# Changing a nanobody against Phlebotominae putative major epididymal secretory protein he1

Target sequence: MLRYLILAAFIPAILATEGVTTCAAGHDSPIQVTVEGCPVAPCDITLGGEAIMRVVFQAYQDIPSFSPRTIAFLLGIPVPYTLPPEIVNHACDHLEDGECPIPYGTVVTYVFRLPVGPNYPPTNNLQIELSLMDPSNNVINCVRVPINAVP

Starting nanobody, numbered sequentially along the chain: QVQLVESGGGLVQAGGSLRLSCAASGSIFSILSMGWYRQAPGKERELVAAIFSTGRITYADSVKGRFTISRDNAKNTVYLQMNSLKPEDTAVYYCNFKVRISERYRGLIERYWGKGTPVTVSS

All structures and binding effects described here are computed, not measured.

## R111S

Q: Is the R111S mutant likely to gain or lose affinity for the target?

A: It is predicted to lose a great deal. Binder Arg111, in CDR3, forms salt bridges with target Asp93 and Glu99. Serine is short and uncharged, and the mutant cannot be placed reliably on the target, which suggests that those bridges help anchor it. The starting design remains the parent, the best design so far.

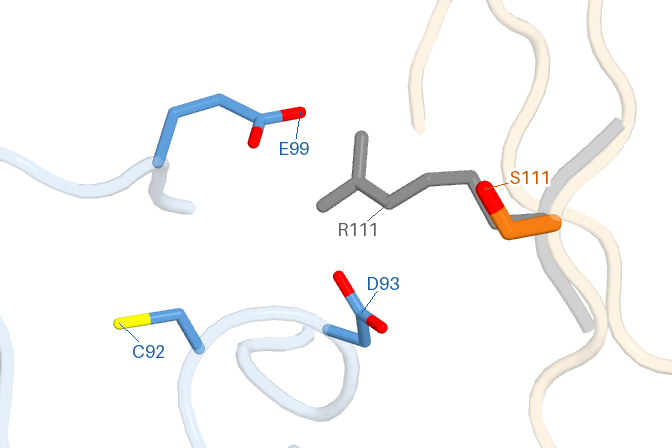
R111S overlaid on the parent's pose, with the old side chain gray, the new one orange, and target Cys92, Asp93 and Glu99 blue. Each close-up shows one of several predicted models, with close polar atoms joined by dashes; the text counts only contacts that most of the models share.

## R56F

Q: Which word suits the R56F mutant's binding: stronger or weaker?

A: Much weaker, by prediction. Binder Arg56, in CDR2, hydrogen-bonds to the backbone of target Asp97. A phenyl ring offers neither that bond nor a positive charge, and no dependable binding arrangement emerges.

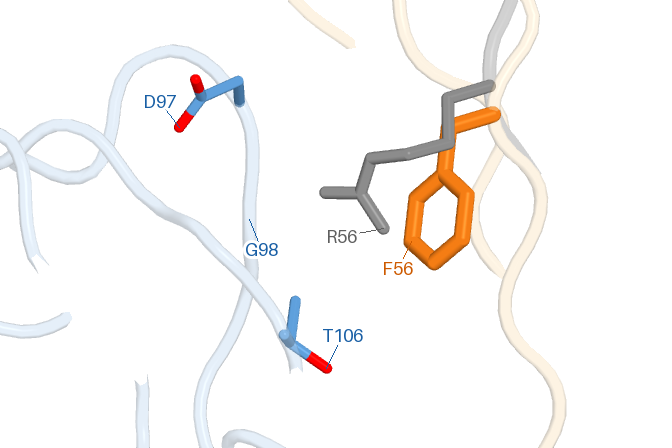
R56F with target Asp97, Gly98 and Thr106.

## L32F/T54S

Q: Could L32F/T54S weaken the interaction with the target?

A: Unlikely; it is predicted to strengthen it. In the binder's CDR1, Leu32 only grazes target Glu96, whereas Phe32 rests against it. Position 54, in CDR2, has no lasting contact before or after, and binder Arg100 loses its salt bridge to Glu96. The added packing may help, but neither change is tested alone. This mutant becomes the parent.

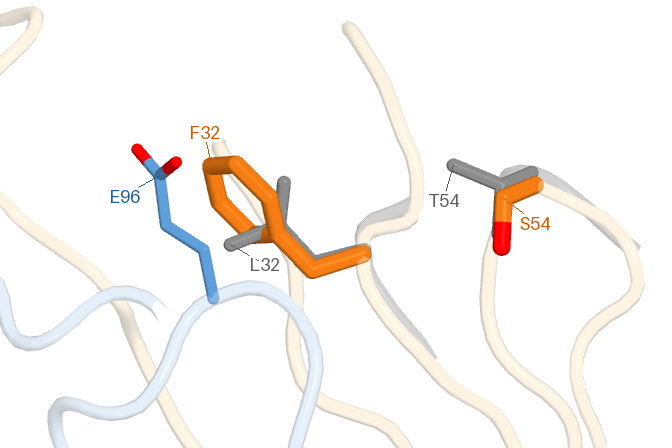
L32F/T54S with target Glu96.

## F32W

Q: Should the F32W mutant gain affinity or lose it?

A: A large loss is predicted. Binder Trp32 reaches beyond target Glu96 to His94, Leu95 and Val111, and binder Lys98 gains contact with target Asp93. However, binder Ile109 loses its packing against Glu96 and Val111. The larger ring may crowd out CDR3, so a wider footprint need not help. The parent keeps Phe32.

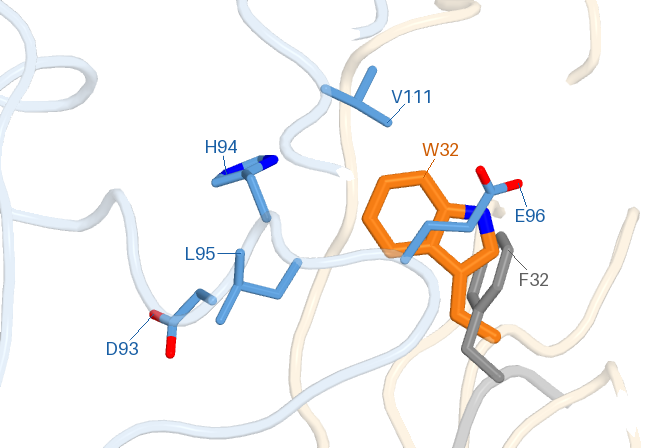
F32W with target Asp93, His94, Leu95, Glu96 and Val111.

## R56Q/R111W

Q: Stronger or weaker: how should R56Q/R111W bind?

A: Far weaker in the model, with no settled position on the target. The binder gives up both the arginine that bonds to target Asp97 and the one that pairs with Asp93 and Glu99. Losing positive charge beside an acidic surface is a plausible cause, though each change's share is unknown.

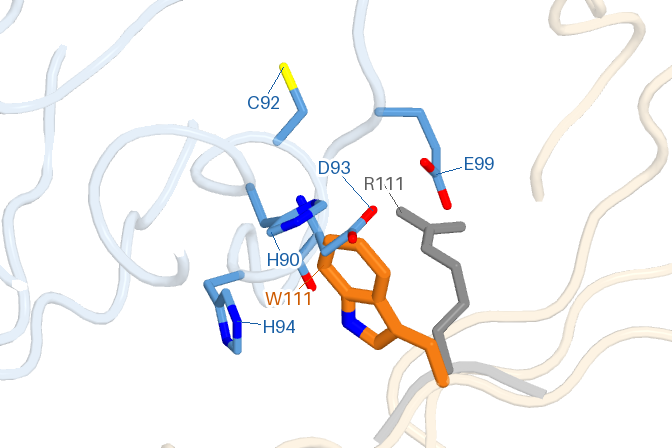
R111W overlaid on the parent's pose, with target His90, Cys92, Asp93, His94 and Glu99.

## R56K

Q: Could R56K weaken the interaction?

A: Yes, it is expected to weaken it greatly. Binder Lys56 keeps the positive charge and the hydrogen bond to the backbone of target Asp97, and adds one to the backbone of Val107. These contacts do not explain the loss. Arginine's flat guanidinium group may fit in a way that lysine's amine cannot.

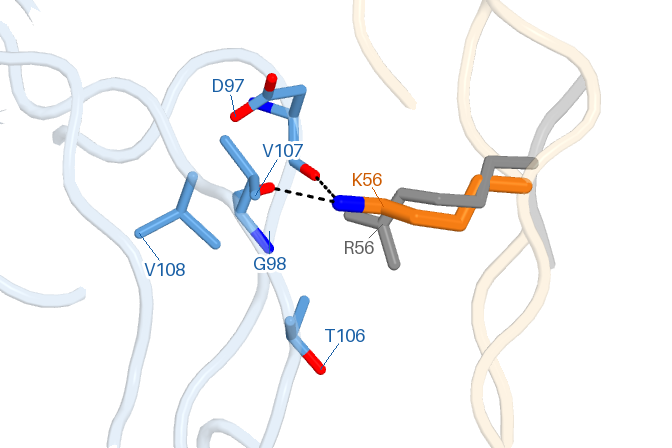
R56K with target Asp97, Gly98, Thr106, Val107 and Val108.

## R56N/N96S

Q: Is R56N/N96S likely to gain or lose affinity?

A: It is predicted to lose affinity. Binder Asn56, probably too short, lacks the bond to target Asp97. In CDR3, Ser96 gives up Asn96's faint contact with target Glu99, while binder Lys98 gains packing against target Asp93. The loss fits the other results at position 56, but N96S may also play a part.

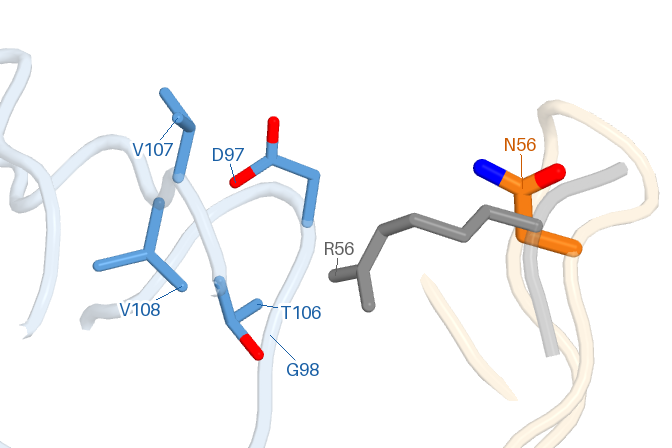
R56N with target Asp97, Gly98, Thr106, Val107 and Val108.

## F32Y/I109Y

Q: Which describes binding after F32Y/I109Y: stronger or weaker?

A: Much weaker, as computed. In the parent, binder Phe32 and Ile109 both lie against target Glu96, and Ile109 also meets target His94 and Val111. Two tyrosines may be too bulky or polar for this shared space, but the mutant gives no reliable complex in which to check.

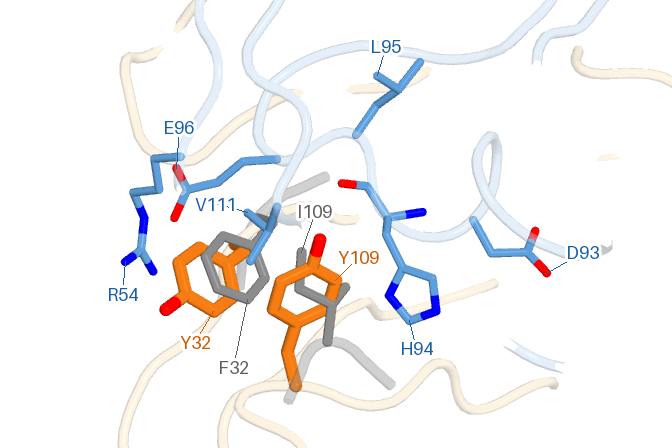
F32Y/I109Y with target Arg54, Asp93, His94, Leu95, Glu96 and Val111.

## K98M/R100D

Q: Might K98M/R100D weaken the interaction?

A: Yes, the prediction is a severe weakening, with no well-defined binding mode. Binder Lys98, in CDR3, forms a salt bridge with target Glu99 and hydrogen-bonds to the backbone of target Leu95 and Gly98. Methionine can do neither. Binder Arg100 sits near the like-charged target Arg54, so aspartate could ease that repulsion, but it also brings negative charge toward an acidic loop. The two effects cannot be separated.

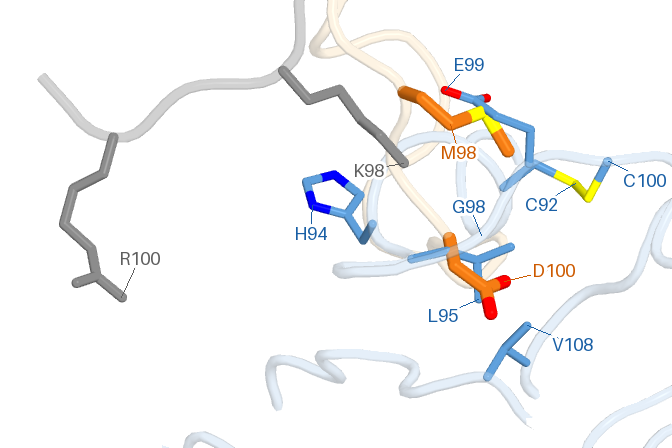
K98M/R100D overlaid on the parent's pose, with target residues including Leu95, Gly98 and Glu99.

## F32L/T58Q

Q: Would you expect F32L/T58Q to gain or lose affinity?

A: A gain is predicted. Binder Thr58, in CDR2, only brushes target Pro103. The longer Gln58 hydrogen-bonds to the backbone of target Glu99 and Pro101 and lies against Glu99 and Pro103. Restoring binder Leu32 loosens that position's contact with target Glu96, while binder Arg100 regains its salt bridge there. Glutamine's new bonds are an appealing explanation, though the reversion may contribute. This mutant becomes the parent, carrying T54S and T58Q.

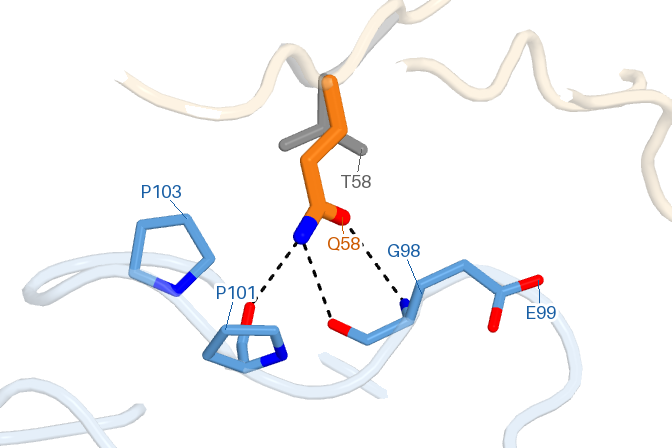
T58Q with target Gly98, Glu99, Pro101 and Pro103.

## R56Y/R111K

Q: Is stronger or weaker the word for R56Y/R111K?

A: Weaker by a wide predicted margin, with no trustworthy placement on the target. Binder Tyr56 replaces the arginine that bonds to target Asp97. Binder Lys111 stays positive but may span target Asp93 and Glu99 less well than arginine. Since single changes at position 56 are already costly, lysine's own effect remains unknown.

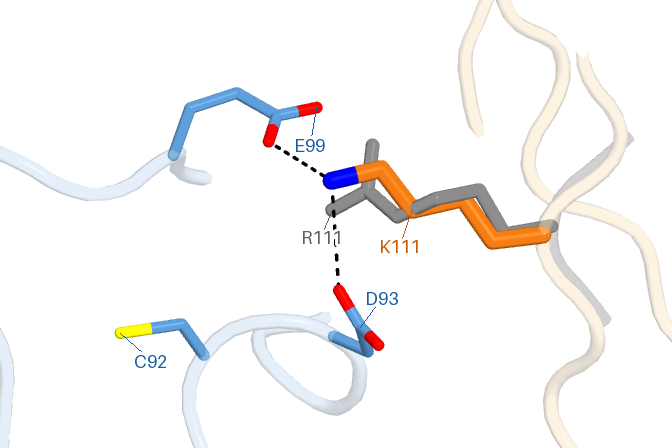
R111K with target Cys92, Asp93 and Glu99.

## R56L

Q: Could R56L weaken the interaction?

A: Yes, modelled binding falls sharply. Binder Leu56 cannot hydrogen-bond through its side chain to target Asp97 and finds no other lasting contact. A hydrophobic chain alone seems a poor substitute for arginine here.

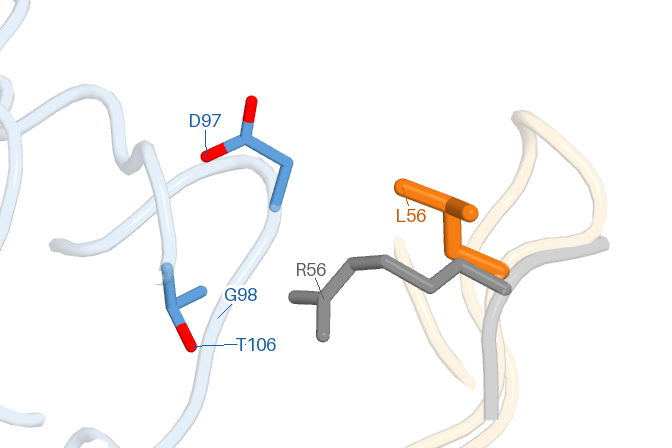
R56L with target Asp97, Gly98 and Thr106.

## F52Q

Q: Is the F52Q mutant likely to gain or lose affinity?

A: It is expected to lose affinity. Binder Phe52, in CDR2, covers target Asp97, Gly98 and Glu99. Gln52 still meets the first two and hydrogen-bonds to the Gly98 backbone, but binder positions 47, 52 and 58 all lose packing against target Glu99. Binder Ser33 and Ala50 gain contacts with Glu99, as Leu32 does with target Glu96. These apparently do not make up for a flat ring lying across the loop.

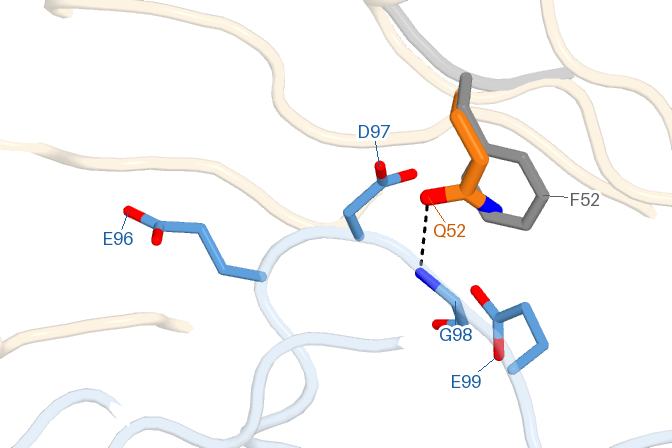
F52Q with target Glu96, Asp97, Gly98 and Glu99.

## R56N/G107F

Q: Should binding be stronger or weaker with R56N/G107F?

A: Far weaker, by prediction. In the binder's CDR3, Gly107 skims target Ile52, Val111 and Arg113, whereas Phe107 presses against target Glu36, Ile52 and Arg54. Yet binder Asn56 hardly reaches target Asp97, and binder Tyr105 loses a hydrogen bond to target Glu50. The missing arginine probably matters, and replacing a flexible glycine may also disturb CDR3.

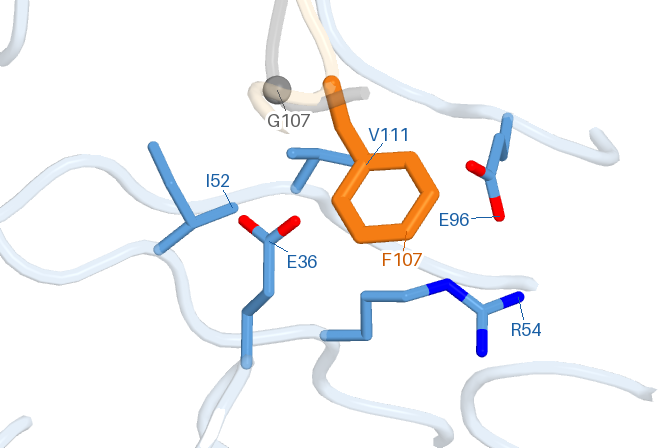
G107F with target Glu36, Ile52, Arg54, Glu96 and Val111.

## S30E

Q: Could S30E weaken the interaction?

A: Unlikely; computed binding improves. Binder position 30, in CDR1, makes no persistent target contact as either serine or glutamate, so the contacts leave this gain unexplained. The change is carried forward.

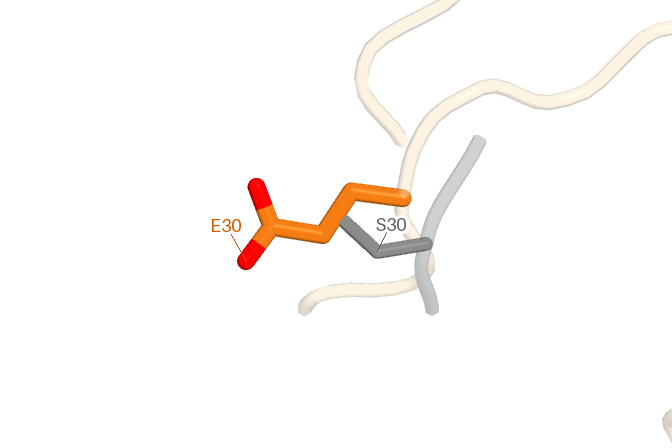
S30E, with no target residue near enough to draw.

## S30E/T54S/T58Q

The best design overall carries S30E/T54S/T58Q. It is predicted to bind far better than the starting nanobody, through a confidently modelled interface.

Final sequence: QVQLVESGGGLVQAGGSLRLSCAASGSIFEILSMGWYRQAPGKERELVAAIFSSGRIQYADSVKGRFTISRDNAKNTVYLQMNSLKPEDTAVYYCNFKVRISERYRGLIERYWGKGTPVTVSS

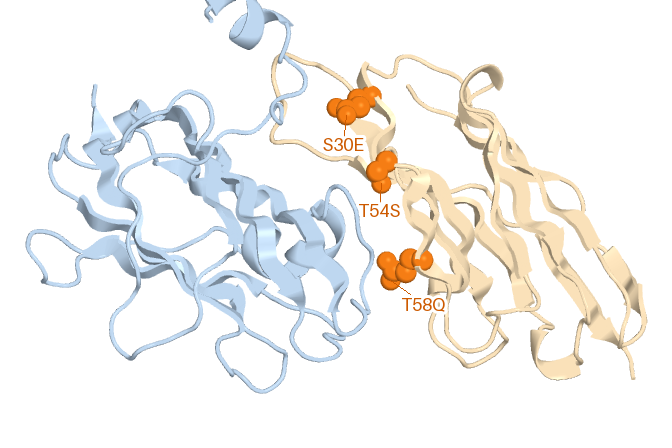
The whole final complex, with the target pale blue, the binder pale orange and the S30E/T54S/T58Q side chains as orange spheres.

The predictions favor a binder that meets the target's acidic stretch from Asp93 to Glu99 with positive side chains and hydrogen-bond donors. Target Glu99 is the hub: binder Lys98 and Arg111 pair with its charge, Tyr37 hydrogen-bonds to it, and Leu47, Phe52 and Gln58 surround it.

Single changes support arginine at binder positions 56 and 111, an aromatic ring at 52 and, for unclear reasons, glutamate at 30. Paired changes point less directly to lysine at 98, a compact hydrophobic side chain at 109, and a glutamine at 58 long enough to reach the target's backbone.

The predictions disfavor replacing binder Arg56, even with lysine, removing the positive charges that face target Glu99, and crowding binder positions 32 and 109 with rings larger than phenylalanine's.